# Editing a minibinder against a carboxymuconolactone decarboxylase-like protein

The surface the binder covers is mostly helical, with leucine, alanine and phenylalanine side chains lying among charged and polar ones. It belongs to a carboxymuconolactone decarboxylase-like domain-containing protein from Ktedonobacterales. The 88-residue minibinder meets it chiefly through helices 1 and 4.

Target sequence: MHDQSPQSFQRLKDALLSGPGETSAALRQLLARQPDHLLRTPGESLDEALPAELKDYTTKVVTHAYKVMDQDVERLRAHGYTEQAIFEITVSVAFGAGDLCLTRGLAALEGATHAPEER

Starting binder: SLFRIFSVALEFVRDQEEDAEEEEEEEGRGKAIASLRSPARLSPLLEAVEKIEDEEVKEVAKRNFERWADAINAMIFVVRFFEDRDRR

Predicted structure:
Amino acid sequence: MHDQSPQSFQRLKDALLSGPGETSAALRQLLARQPDHLLRTPGESLDEALPAELKDYTTKVVTHAYKVMDQDVERLRAHGYTEQAIFEITVSVAFGAGDLCLTRGLAALEGATHAPEER
Amino acid sequence: SLFRIFSVALEFVRDQEEDAEEEEEEEGRGKAIASLRSPARLSPLLEAVEKIEDEEVKEVAKRNFERWADAINAMIFVVRFFEDRDRR
């Protein structure tokens, strides 16, 4: 029997990408796509549509989330973001990294083990 | 309503922490050695990856699954970090 893991992941995805929040769904979707930029090509810059003050923070969350500190949050608050908005921004980035990598890993695995066209 | 994202994120994190505890209790191999706090599904995925013959494809799959585990751990950390801030 399938367990509840797919349901909680899907509920989080739906809430982040299309649910209500202090940030717009469009911003959260943009944030969720930023890990693709950072993981695809070394040195590739983040999407120009991303607010400039979020670029360093987004990079830190993707690459070194454990280094997020109170001073990072206070810096974003100084730019006018509420703590709730900062939370939504942060989770959107982290979720995007996970979703992207799981999708890519499964595609590589499935293509290598079950792709009839390889024959 | 406005805090639905936080509530759903907490639910997701608790599910991941429960899965990790079950993985530790089923002690065995299959952990990606990189000292990842493996999500419950990482070990079976890496076992399947080891069956891939093409080394380049195997590396791509392994790298992405390990990064996925890192992202899950990052999610857990972030949600707990903000939960702790909310209590201060």
């Amino acid at each position: 029997m399938h367990d509840q893991s797919p349901q909680s992941f899907q509920r989080l995805k739906d809430a982040l990408l299309s649910g209500p929040g202090e940030t717009s769904a469009a911003l959260r979707q943009l944030l969720a796509r930023q890990p693709d930029h950072l993981l695809r090509t070394p040195g590739e810059s983040l999407d120009e549509a991303l607010p400039a003050e979020l670029k360093d923070y987004t990079t830190k969350v993707v690459t070194h989330a454990y280094k997020v500190m109170d001073q990072d949050v206070e810096r974003l608050r100084a730019h006018g973001y509420t703590e709730q908005a900062i939370f939504e921004i942060t989770v959107s980035v982290a979720f995007g990294a996970g979703d992207l990598c799981l999708t890519r890993g499964l595609a590589a695995l499935e293509g290598a083990t079950h792709a009839p066209e390889e024959r | 309503s406005l805090f639905r994202i936080f509530s759903v994120a907490l639910e997701f994190v608790r599910d991941q922490e429960e899965d990790a505890e079950e993985e530790e209790e089923e002690e065995g191999r299959g952990k990606a050695i990189a000292s990842l706090r493996s999500p419950a599904r990482l070990s079976p995925l890496l076992e399947a990856v080891e069956k891939i013959e093409d080394e380049e494809v195997k590396e791509v799959a392994k790298r992405n699954f390990e990064r996925w585990a890192d992202a899950i751990n990052a999610m857990i950390f972030v949600v707990r970090f903000f939960e702790d801030r909310d209590r201060r």

All structures and effects on binding here are computational predictions, not measurements. Each round is compared with the baseline, the best design up to that point. Residues belong to the binder unless marked as the target's.

## Helix 1 and the edges of the site

Round 1 combines F12M, A48S, V49F and R88M, and is predicted to be very harmful. In the baseline, F12 on helix 1 rests against target S8, F9 and L12, A48 and V49 on helix 3 lie by target L109, and the terminal R88 pairs with target D70. The variant cannot be placed reliably, and no single edit can be blamed.

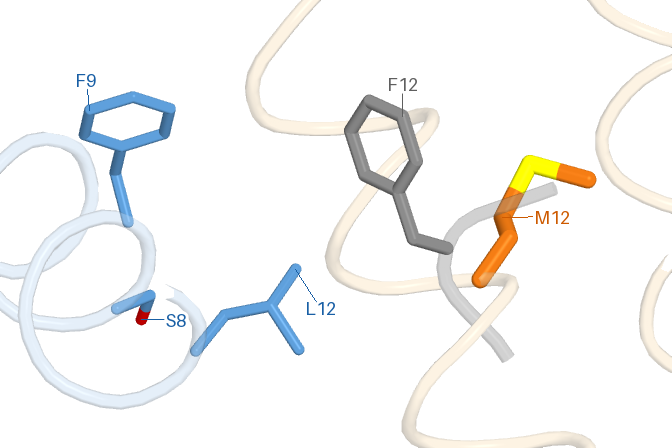
F12M beside target S8, F9 and L12, with the old side chain gray, the new one orange and target residues blue. Throughout, dashed lines are the polar contacts of just the one model drawn; the discussion ignores those that don't recur across predictions.

In round 2, D15G is predicted to be harmful. D15 on helix 1 hydrogen-bonds to target S8, whereas glycine only grazes target Q4. Losing that bond probably matters, and glycine may also loosen the helix. D15 stays.

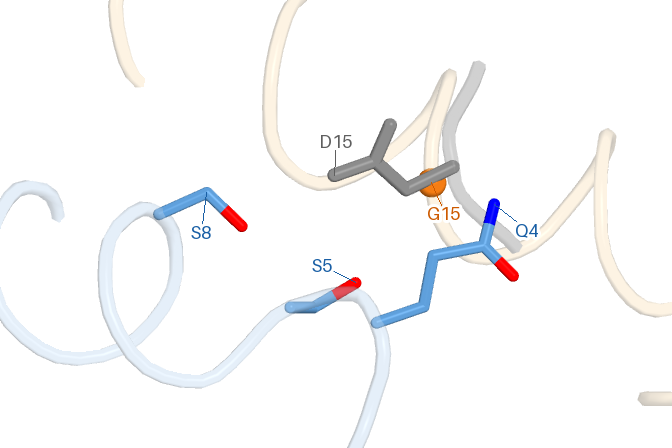
D15G with target Q4, S5 and S8.

Round 3 tries F6L, which is predicted to be helpful. Both side chains lie against target F87, so leucine may simply fit that ring better. Elsewhere, F82 gains target E83 and F65 loses target L102. F6L enters the baseline.

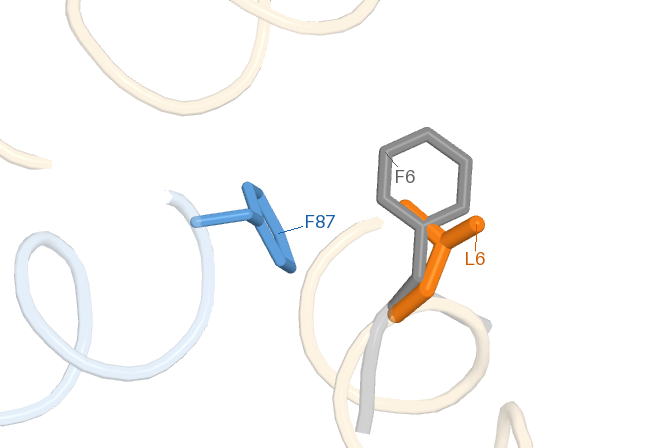
F6L next to target F87.

V8A, in round 4, is predicted to be harmful. Valine on helix 1 touches both target R11 and L12, but alanine reaches only the leucine. The missing methyl groups likely leave this patch less well covered, and V8 is retained.

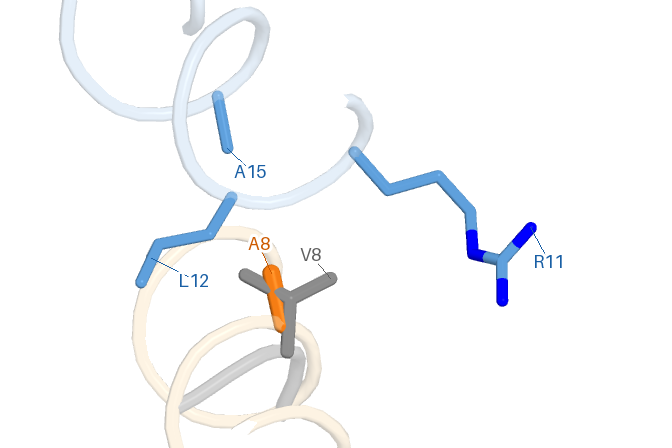
V8A facing target R11, L12 and A15.

## Along helix 4

Round 5 makes the edit N64D, predicted to be strongly harmful. Aspartate keeps asparagine's contacts with target C101 and R104 and adds a salt bridge to that arginine. However, the binder shifts: despite some new contacts, V57, W68 and F77 lose target A108, C101 and A65, respectively. The rearrangement may cost more than the charge pair provides. The baseline stands.

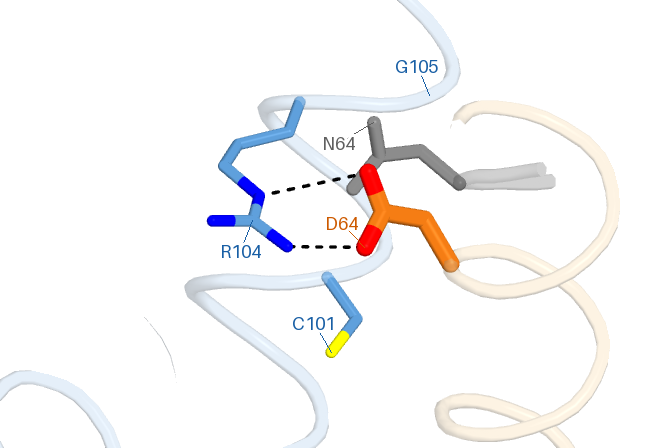
N64D with target C101, R104 and G105.

Round 6 joins N64D to A74L, F81R and R85I, and the set is predicted to be helpful. D64 again pairs with target R104, and the binder again shifts. Where A74 only brushed the surface, leucine nestles among target V61, A65, V68 and T90. R81 trades phenylalanine's contacts with target V68, M69 and V73 for a salt bridge to target E83. I85 rests on that same glutamate, giving up arginine's salt bridges to target D70, E74 and E83. Filling a largely nonpolar pocket at position 74 is a plausible gain, but the credit cannot be divided. All four edits carry forward.

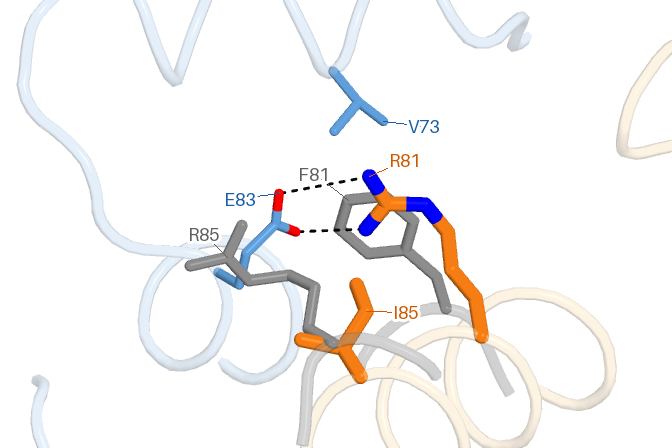
F81R and R85I near target V73 and E83, with the old binder laid onto the new pose.

For round 7, the prediction for L45A, D64I, R67K and F77H is very harmful. No dependable bound arrangement emerges, leaving only the old contacts as clues. Isoleucine cannot keep D64's salt bridge to target R104, and lysine replaces an arginine lying against target L39 and C101. L45 on helix 3 and F77 had only marginal target contacts. The set is dropped.

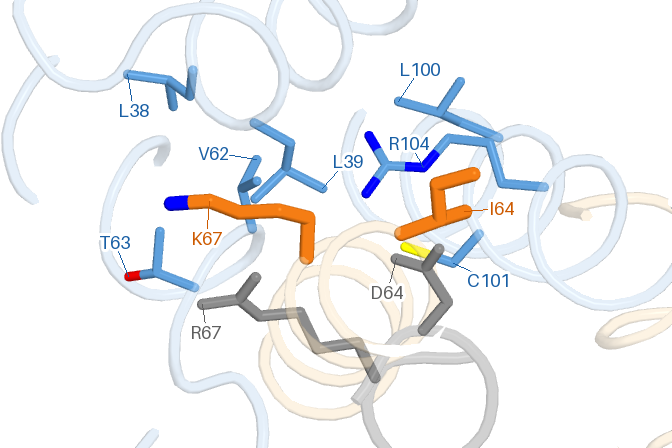
D64I and R67K near target L39, C101 and R104, with the variant laid onto the baseline's pose.

## Around target F87, L12 and T90

Round 8 brings L6G, A9F, D19A and F77Y, together predicted to be very harmful. Glycine nearly abandons L6's contact with target F87. F9 now leans on target L12, Y77 hydrogen-bonds to target D70, and position 19 has no lasting contact either way. Lost packing and a more flexible helix 1 may outweigh the additions. None is kept.

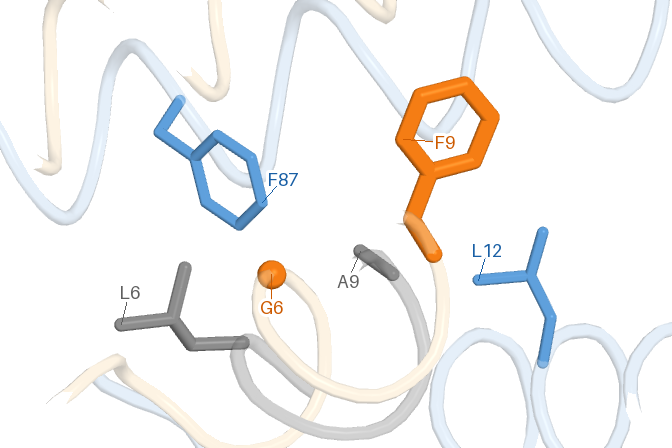
A9F and L6G with target L12 and F87.

L74D, alone in round 9, is predicted to be harmful. Leucine's contacts with target V61, A65, V68 and T90 dwindle to the alanine alone. A short, charged side chain probably suits this pocket poorly, since burying a carboxylate strips away its water. L74 remains.

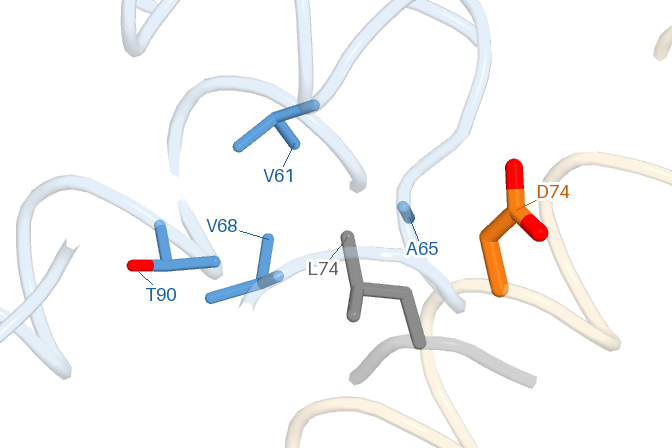
L74D among target V61, A65, V68 and T90.

Round 10 edits helix 1 with I5V, L6I, F12W and E18A, and is predicted to be severely harmful. I5 spans target A15, L16, R28, F87 and E88, while valine keeps only the glutamate. W12 holds target L12 but loses target S8 and F9. I6 still meets target F87 and adds target Q84, and position 18 makes no steady contact. Thinner packing at positions 5 and 12 is a likely cause, though neither is isolated. The baseline is unchanged.

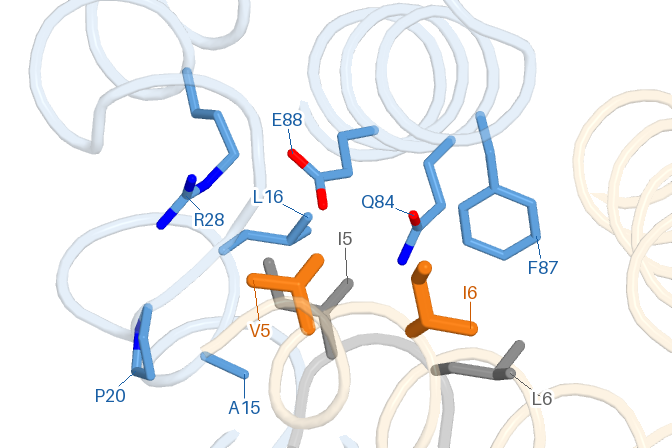
I5V and L6I with target residues including A15, L16, F87 and E88.

In round 11, F12Y, D15E, A61G and F65Y are predicted to be very harmful as a group. In the baseline, F12 and D15 meet the region around target S8, A61 skims target A108, and F65 lies across target L102, G105, L106 and L109. Two separate patches thus change at once, and the variant's placement is too uncertain to show which suffers. The group is discarded.

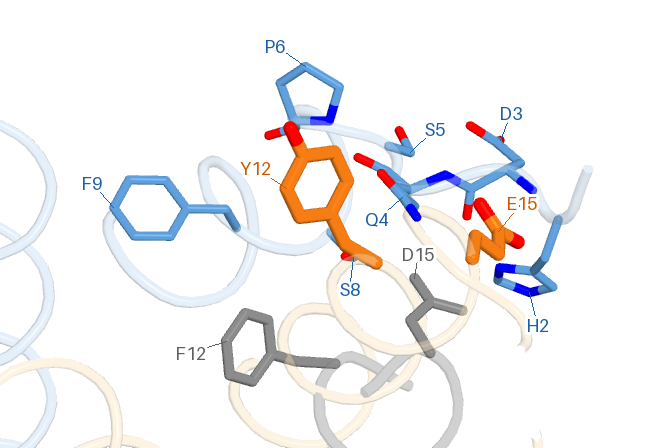
F12Y and D15E near target Q4, S8 and F9, with the variant laid onto the baseline's pose.

Round 12 pairs A9L with D15G, a combination predicted to be strongly harmful. Leucine reaches target L12, F87 and V91, where alanine made little contact, but G15 again forfeits the hydrogen bond to target S8, and W68 loses target C101. Crowding at position 9 may add to the glycine's cost, though the contacts do not establish it. Neither edit is kept.

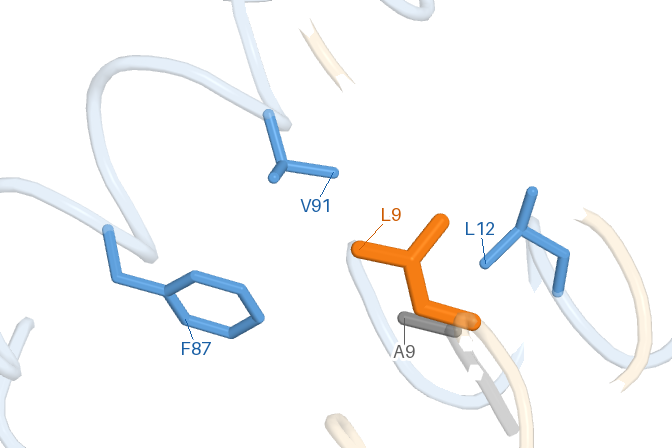
A9L beside target L12, F87 and V91.

## The rim at target Q84 and P20

Round 13 introduces F3S and F82Q, predicted to be helpful together. F3, in the loop before helix 1, had no stable partner, whereas serine hydrogen-bonds to target Q84. On helix 4, F82 lay against target E83, Q84 and F87; glutamine keeps the ring contact and also bonds to target Q84. R4 gains target P20. Polar partners probably suit the target's amide better than aromatic rings do, and both edits join the baseline.

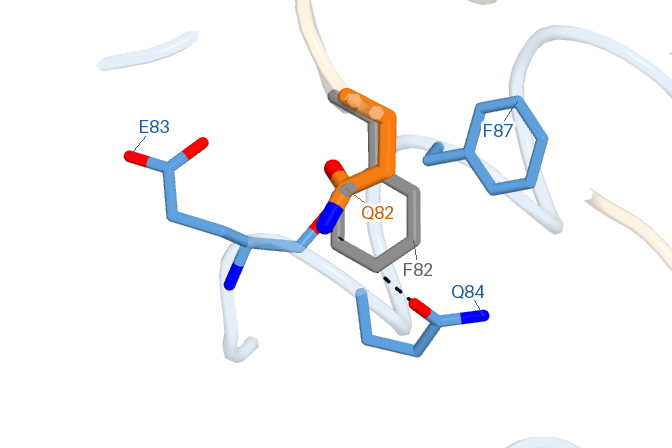
F82Q with target E83, Q84 and F87.

R4E and E53P, in round 14, are predicted to be harmless, with no clear gain. Glutamate at position 4 removes a positive charge near target R11 and still touches target P20, which suggests the repulsion matters little. Loop position 53 has no persistent target contact in either form. The baseline stays as it is.

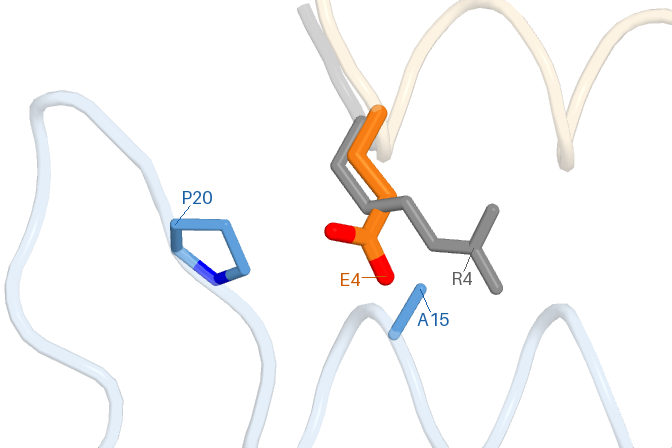
R4E near target A15 and P20.

## The target's last helix and the binder's first

Round 15 tests F65Y alone, and its predicted effect is neutral. Tyrosine still covers target L102, G105 and L109, and exchanges packing against target L106 for hydrogen bonds to the backbone of target G105 and L106. The trade appears even, making this edit an unlikely sole cause of the loss in round 11. F65 is retained.

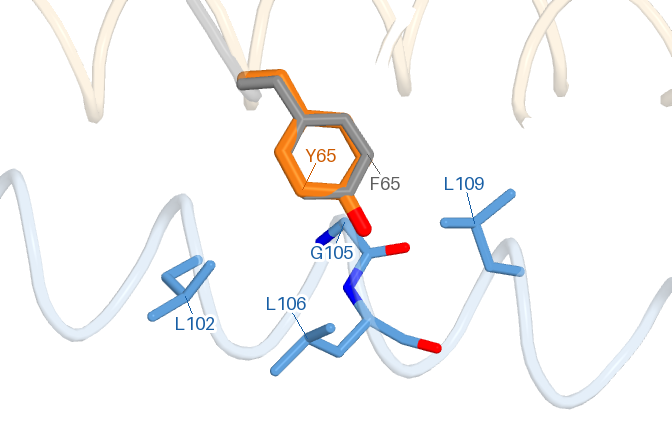
F65Y against target L102, G105, L106 and L109.

In round 16, V13L is predicted to be harmless but no improvement. Neither side chain on helix 1 steadily engages the target, which probably explains the indifference, although R4 loses target P20. The edit is not adopted.

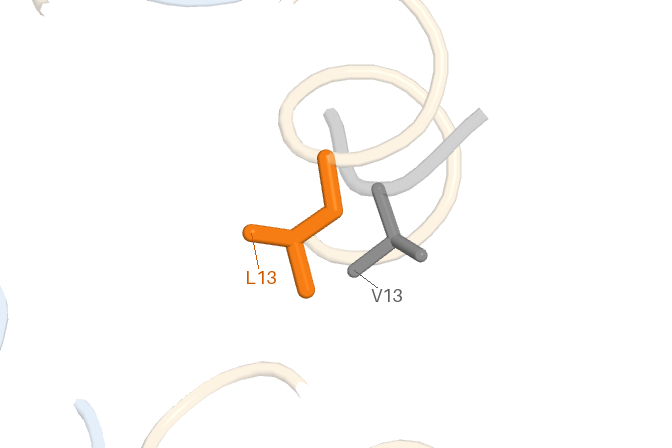
V13L, with no target residue close enough to be drawn.

## What the target's surface favors

The best design is the one from round 13, carrying F3S, F6L, N64D, A74L, F81R, F82Q and R85I. Its interface is confidently modelled and predicted to be far better than the starting one.

Final binder: SLSRILSVALEFVRDQEEDAEEEEEEEGRGKAIASLRSPARLSPLLEAVEKIEDEEVKEVAKRDFERWADAINLMIFVVRRQEDIDRR

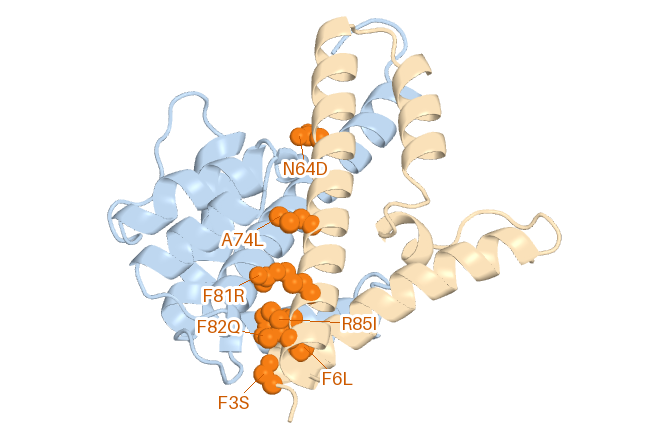
The whole final complex, with the target pale blue, the binder pale orange and side chains that differ from the start as orange spheres.

On helix 1, the predictions favor closely fitted hydrophobic side chains: I5 by target A15 and L16, L6 on target F87, and V8 and F12 around target L12. On helix 4, they favor leucine at position 74 in the pocket by target V61 and T90, and accept phenylalanine or tyrosine at 65. W68, M75, V78 and V79 extend this nonpolar face, though no round edits them.

At the edges, the predictions favor polar partners: D15 for target S8, and S3 with Q82 for target Q84. The salt bridges from D64 to target R104 and from R81 to target E83 are favored as part of a set with L74 and I85, and N64D alone is predicted to be strongly harmful.

The predictions argue against a negative charge at 74, trimming V8 and glycine at 15. Less certainly, because these edits come in groups, they also disfavor valine at 5, glycine at 6, bulk at 9 and replacing F12. A new contact is best judged by what happens to the packing around it.